# Side-chain swaps in a minibinder against dynactin subunit 5

The target was dynactin subunit 5 from Debaryomycetaceae.

Target sequence: MADWIETSSGNRISRSAHISGSDRIVINGNATIHPGVQIHGDVQLLANKSSTDTTTATLGKFCYLRPNCQIIPPVLQECSDSDSTTYHGPVTIGAYTIIGSNTVVKSANVGNRVLIEDDCVLENLSIIYECCVIRKGTVVPPKTIIPPYSEVSGVPGKDFRISSLNSCYKRLIEIEAKELQILGS

Starting binder: YSPSREVLRLIRELLSRPPIKEARAGAEGLLDVFPGRARAETVIRLMLEEFDEVIREQDAARGIAN

A model of the two together, with the target as the first chain:
Amino acid sequence: MADWIETSSGNRISRSAHISGSDRIVINGNATIHPGVQIHGDVQLLANKSSTDTTTATLGKFCYLRPNCQIIPPVLQECSDSDSTTYHGPVTIGAYTIIGSNTVVKSANVGNRVLIEDDCVLENLSIIYECCVIRKGTVVPPKTIIPPYSEVSGVPGKDFRISSLNSCYKRLIEIEAKELQILGS
Amino acid sequence: YSPSREVLRLIRELLSRPPIKEARAGAEGLLDVFPGRARAETVIRLMLEEFDEVIREQDAARGIAN
Repeated sequence: MADWIETSSGNRISRSAHISGSDRIVINGNATIHPGVQIHGDVQLLANKSSTDTTTATLGKFCYLRPNCQIIPPVLQECSDSDSTTYHGPVTIGAYTIIGSNTVVKSANVGNRVLIEDDCVLENLSIIYECCVIRKGTVVPPKTIIPPYSEVSGVPGKDFRISSLNSCYKRLIEIEAKELQILGS
Repeated sequence: YSPSREVLRLIRELLSRPPIKEARAGAEGLLDVFPGRARAETVIRLMLEEFDEVIREQDAARGIAN
């Protein structure tokens, strides 16, 4: 009880999580955020004249964030000599997506029903489409687009590879995300 | 330990090996491994339904290609 915050929309958020800029983060319900998770919600967005939206991070329903993973909105414009501010774009994480322990997400978008295992690094502005599995220890290069139903493993310049997944993974990942929420662990 | 999560782990292992018809046979066999575990049986049956749908789609695509 004292270690967790429970929201009216069914989210369970560890008091040991480090969530900055919480008023700029949308969590669409039934999510779990474990101890040591970092969500960098207070970054400076690059100005967009057609939008008044200040949201920096969105998590779809039934997202499951394992301990010590990090959600870092992607960098769009690095600081310079004339401007010390680093500017970011927002990050969106889809529904039924599971993010493993110690994984770092700098993606612009992670789709629905994505299973990201432990110790992965999704580099700046990567895009992961729906129903993908990112295997333990994978590094996805910057600005890389992973198509739907992909299995990704390895490290660039060493053993990085992408292969196709069985379409059954759509249902399998969804069921797993729901089961994780029911058991509360 | 959760039987339904163990079922999901085993199904993922079955899917790492083609073809899907063998994965289905393996998954059906899990009903005998987890008897009386209602949640685990529910998960197994949901996945069997999905395997059957995918198999039907694959068979239809092969028939169109012929």

All structures and binding changes described here came from computational prediction, not from experiment.

## R5L

Binder R5, in helix 1, lay against target L180 and L183, close to target R66. The R5L mutant ranked far higher than the starting binder and became the template for further swaps. L5 kept both leucine contacts, so the gain probably came from removing charge repulsion while still covering a hydrophobic patch.

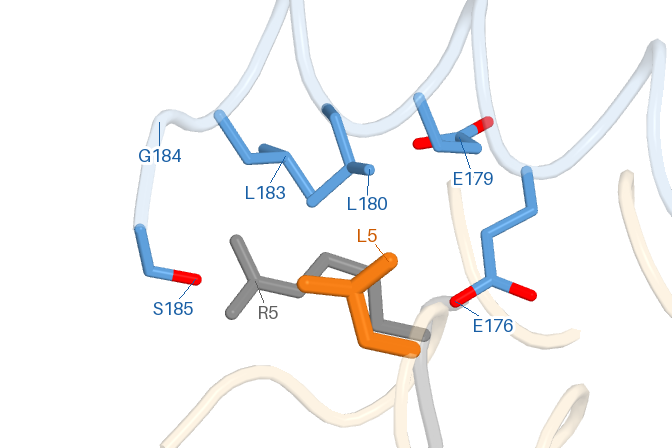
R5L near target E179, L180 and L183, with the old side chain gray, the new one orange and target residues blue. Only one of the repeated predictions is pictured each time, with dashes for its possible hydrogen bonds; the discussion ignores those that don't recur across predictions.

## R45E and F51M

In binder helix 3, R45 had no stable target contact, while F51 touched target C168. Swapping in E45 and M51 was predicted to weaken binding greatly, and the template stayed. No reliable complex emerged, so contacts could not explain the loss or assign it to either swap.

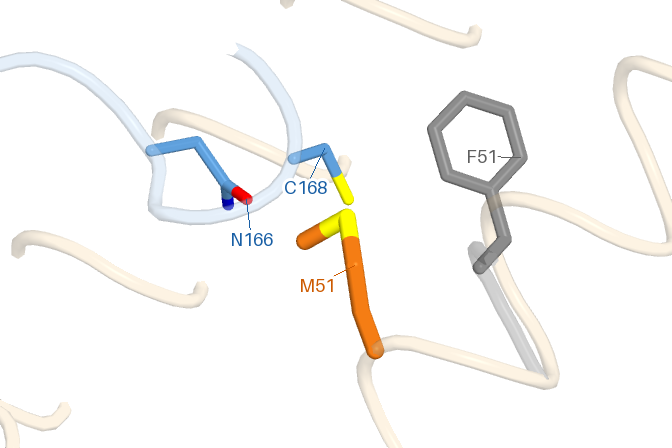
F51M overlaid on the template's pose, beside target N166 and C168.

## V7A and R45Y

This mutant put alanine at binder V7 and tyrosine at R45, neither of which had consistently touched the target. It ranked far lower, could not be placed with confidence, and was dropped. Since the previous mutant also lacked R45, that arginine may have supported the binder's fold or charge balance, though it was never swapped alone.

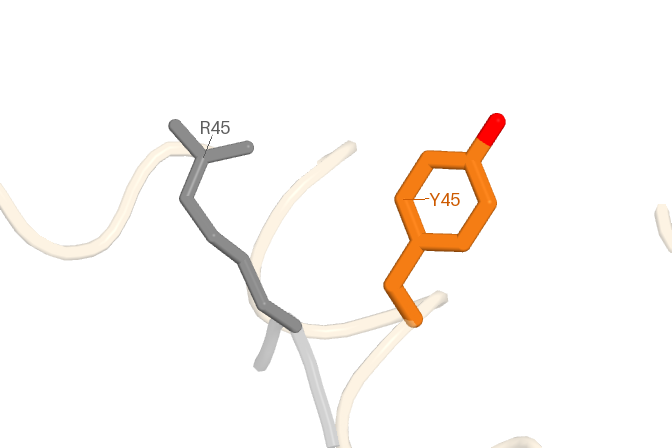
R45Y overlaid on the template's pose, with no target residue near enough to draw.

## L5F and L46D

Two binder leucines changed: L5, on target L180 and L183, to phenylalanine, and L46, on target I175, to aspartate. The pair badly underperformed the template in silico and was not kept.

F5 added target E179 to its contacts, and D46 traded I175 for a salt bridge with target R171. Meanwhile, binder L8 lost target I175 and binder R12 lost target Y169. The bulky ring may have displaced helix 1, or aspartate, charged and a poor helix former, may have unsettled helix 3.

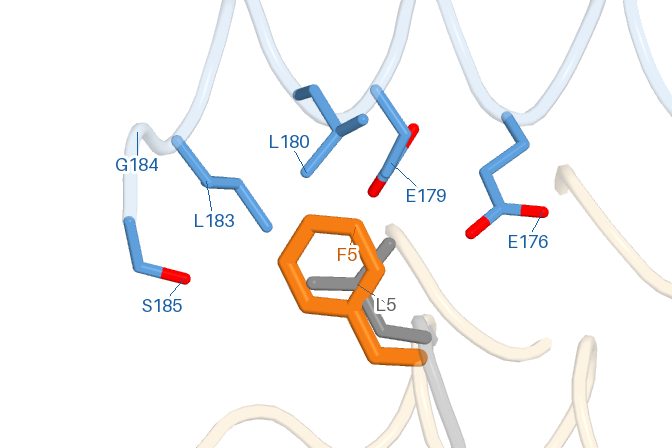
L5F among target E179, L180 and L183.

## V7A and S16D

Binder V7 and S16, both in helix 1 and without lasting target contacts, became alanine and aspartate. Together the swaps were predicted to strengthen binding, and both entered the template.

D16 formed a salt bridge with target R135 and a hydrogen bond to target Y169. Binder I11 took over target L172 from binder R12, which gained a salt bridge with target E117. A7 stayed out of the interface, making D16 the likelier contributor, although its effect was not isolated.

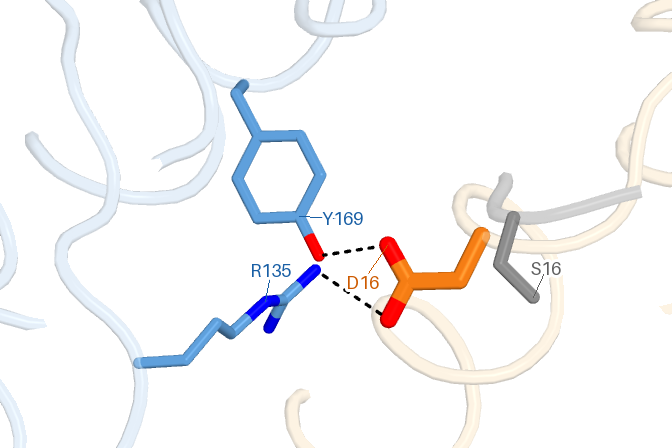
S16D with target R135 and Y169.

## S4A and L15E

Alanine replaced binder S4, which hydrogen-bonded to target E179, and glutamate replaced L15, which rested on target C168 and Y169. The mutant was predicted to bind much more weakly and was set aside. Its placement was uncertain, but either losing the hydroxyl or putting a charge at a hydrophobic contact could have been responsible.

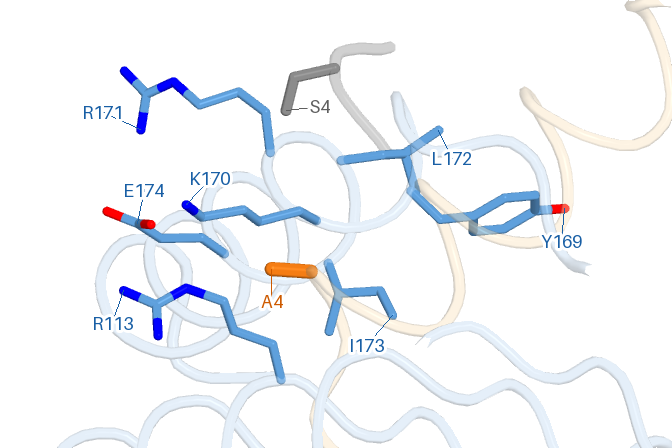
S4A superimposed on the template's pose, with target residues including R113, Y169 and L172.

## S4H and M47V

Here binder S4, the partner of target E179, became histidine, while M47, which spanned target R171, L172 and I175, became valine. The result ranked far below the template, which was retained. There was no trustworthy binding geometry to inspect. Histidine may not have reproduced serine's hydrogen bond, and short, branched valine probably lacked methionine's reach.

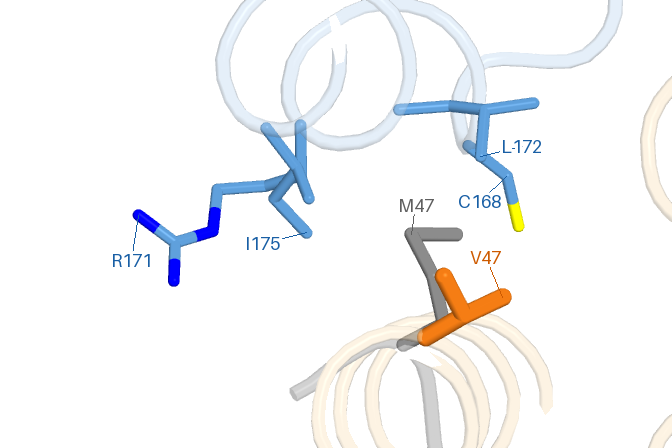
M47V with target C168, R171, L172 and I175.

## I20L and F51M

Binder I20 in helix 2 and F51 in helix 3, both touching target C168, became leucine and methionine. This mutant outperformed the template in silico and replaced it.

L20 held on to C168, M51 only grazed it, and binder L15 gained a backbone hydrogen bond to target N166. Repacking may have let the end of helix 1 settle against the target, though neither swap could be credited alone. The result also made R45E the stronger suspect in the earlier pairing with F51M.

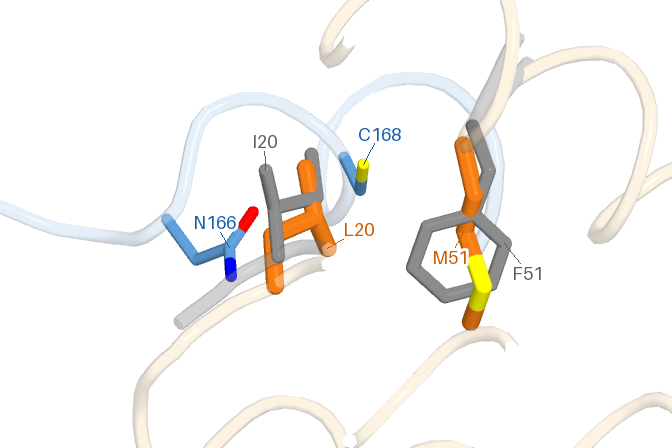
I20L and F51M around target N166 and C168.

## E50Q and V54L

Glutamine went in for binder E50, which lay along target C168 and R171, and leucine for V54, another neighbor of C168. These swaps were predicted to diminish binding and were left out.

Both new residues kept the old contacts, but binder I11 lost target L172, and binder L15 lost its packing and hydrogen bond with target N166. Extra bulk at 54 or the missing charge at 50 may have shifted the binder.

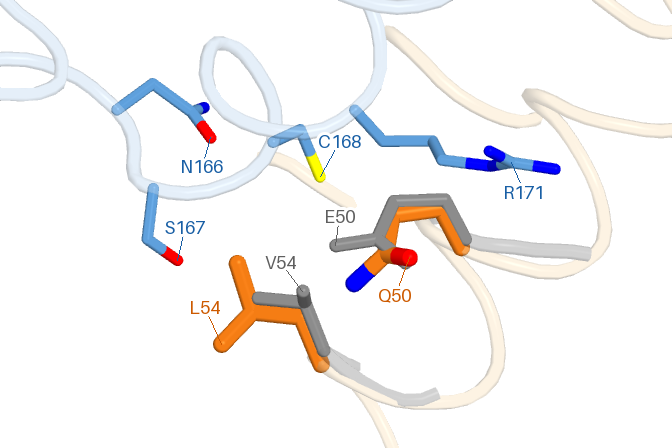
E50Q and V54L near target N166, C168 and R171.

## R37E

This swap reversed the charge of binder R37, a loop residue with no regular target partner. Predicted binding was essentially unchanged, so the template kept arginine. E37 found no partner either, which likely explained the indifference.

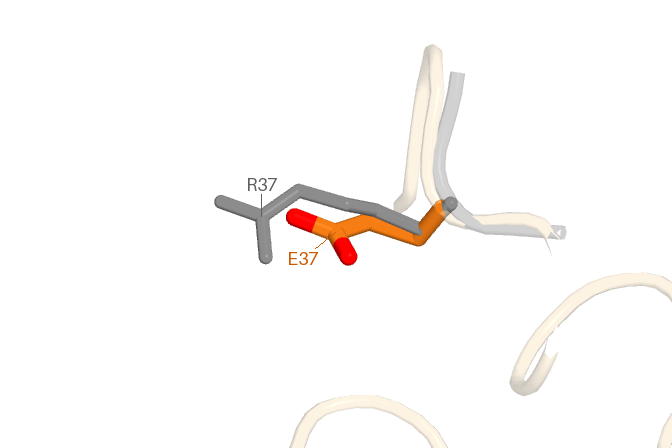
R37E, with no target residue within drawing distance.

## S2D and L8G

Binder S2, which only brushed target L183, became aspartate, and L8, seated on target I175 and E176, became glycine. The mutant ranked much lower and was discarded.

G8 made only glancing contact with target L172 and E176. D2 settled on target L183, and binder R12, R39 and M47 picked up target L172, I182 and C168, respectively. Those additions apparently could not offset the likely costs of glycine, a cavity and a less stable helix, though S2D may also have contributed.

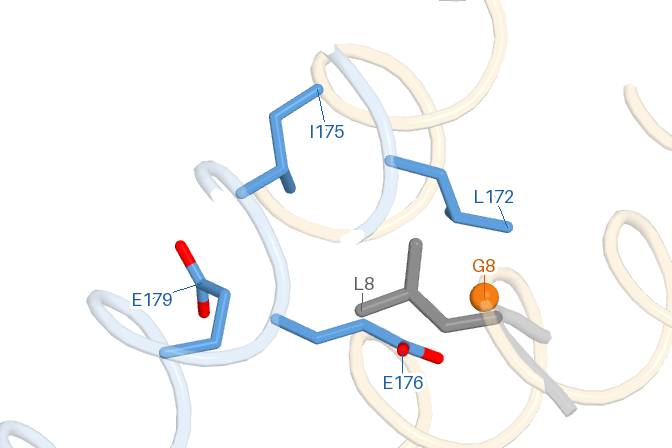
L8G opposite target L172, I175, E176 and E179.

## L48I

Binder L48, in helix 3 without a persistent target contact, was swapped for isoleucine. The ranking hardly moved, and the template stood. I48 also stayed off the target, and the two similar side chains presumably served the fold about equally.

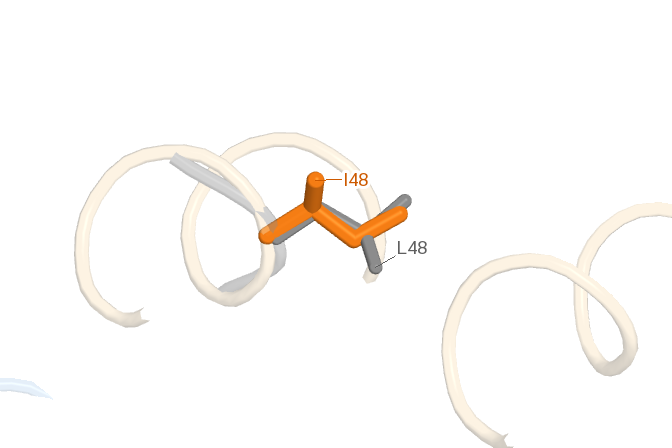
L48I, with no target residue close enough to show.

## I11E

Glutamate replaced binder I11, which leaned on target L172. This single swap was predicted to weaken binding sharply and was rejected. No dependable pose was available, but a carboxylate was probably costly to bury against leucine.

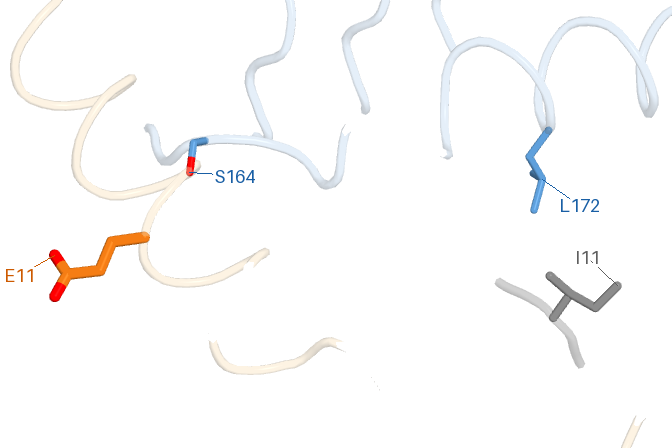
I11E laid onto the template's pose, near target S164 and L172.

## L46Q

Binder L46, in contact with target I175, became glutamine. The mutant ranked about level with the template, which kept leucine. Q46 still touched I175, plausibly through its methylene groups. Leucine therefore seemed dispensable here, and the earlier loss with L5F and L46D more likely reflected aspartate itself or the phenylalanine.

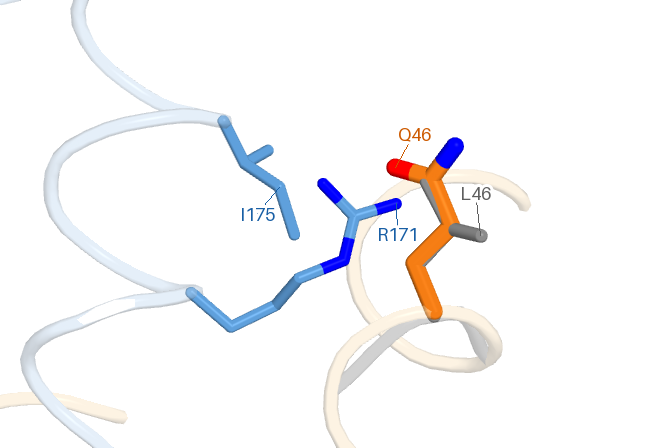
L46Q beside target R171 and I175.

## L8M and D16F

Methionine replaced binder L8, on target I175 and E176, and phenylalanine replaced D16, the partner of target R135 and Y169. In silico, the mutant underperformed by a wide margin, and neither swap was kept.

M8 spread onto target L172 and E179 as well, while F16 gave up both polar bonds and lay against target E151. Binder E13 paired with R135 instead, and binder R12 added target L115 and L172. Losing aspartate's specific bonds plausibly outweighed this extra packing, although flexible methionine may have carried its own cost.

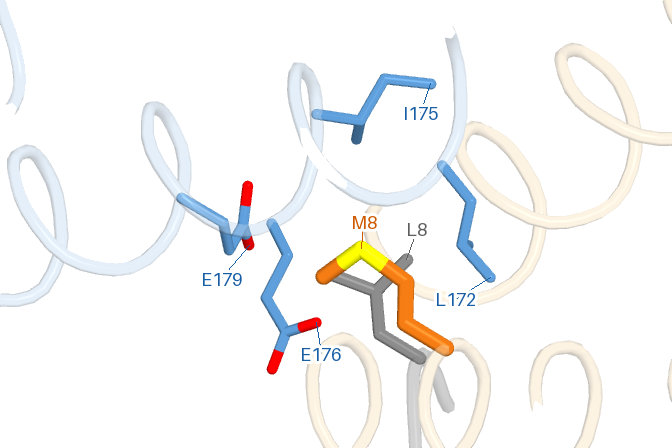
L8M facing target L172, I175, E176 and E179.

## E50W

Binder E50, against target C168 and R171, was swapped for tryptophan. The mutant was predicted to bind more weakly, leaving the template in place. W50 touched the same residues, so contacts did not explain the drop. Both mutants at this position removed a negative charge near R171, which suggested a loose electrostatic attraction.

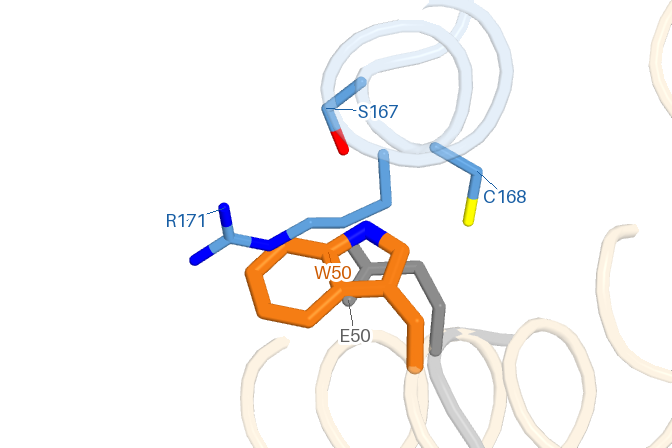
E50W next to target S167, C168 and R171.

## R5L, V7A, S16D, I20L and F51M combined

The best design carried these five swaps, ranked far higher than the start, and had a confidently predicted interface.

Final sequence: YSPSLEALRLIRELLDRPPLKEARAGAEGLLDVFPGRARAETVIRLMLEEMDEVIREQDAARGIAN

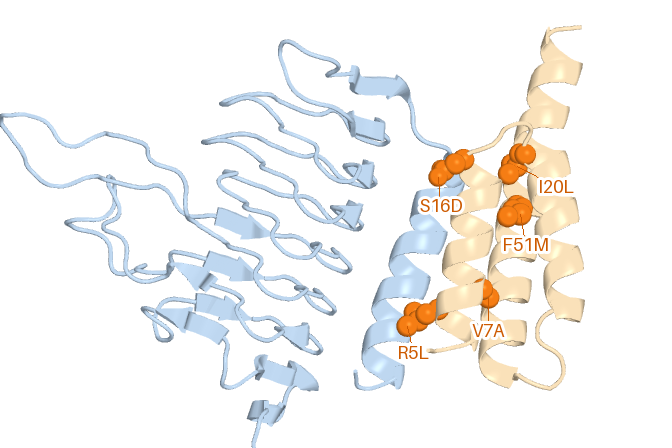
The whole complex, with the target pale blue, the binder pale orange and side chains that differ from the start as orange spheres.

## What the predictions favored

The predictions favored hydrophobic cover along the target helix from C168 to L183. The clearest cases were binder L5, against target L180 and L183, and binder I11, against target L172. Paired swaps suggested keeping binder L8, L15 and M47, and using L20 with M51 near target C168. Binder position 46 accepted leucine or glutamine.

Around that strip, the best design placed matching polar groups: binder D16 with target R135 and Y169, binder R12 with target E117 and E176, and binder S4 and R39 with target E179. R12 and R39 were never swapped, so their value rested on modelled contacts alone. Glutamate remained the preferred residue at binder position 50.

Single swaps in the binder argued against arginine at 5, glutamate at 11 and tryptophan at 50. With less certainty, the pairs argued against glycine at 8, a charge at 15, phenylalanine at 16, aspartate at 46, a shorter side chain at 47, and replacing R45.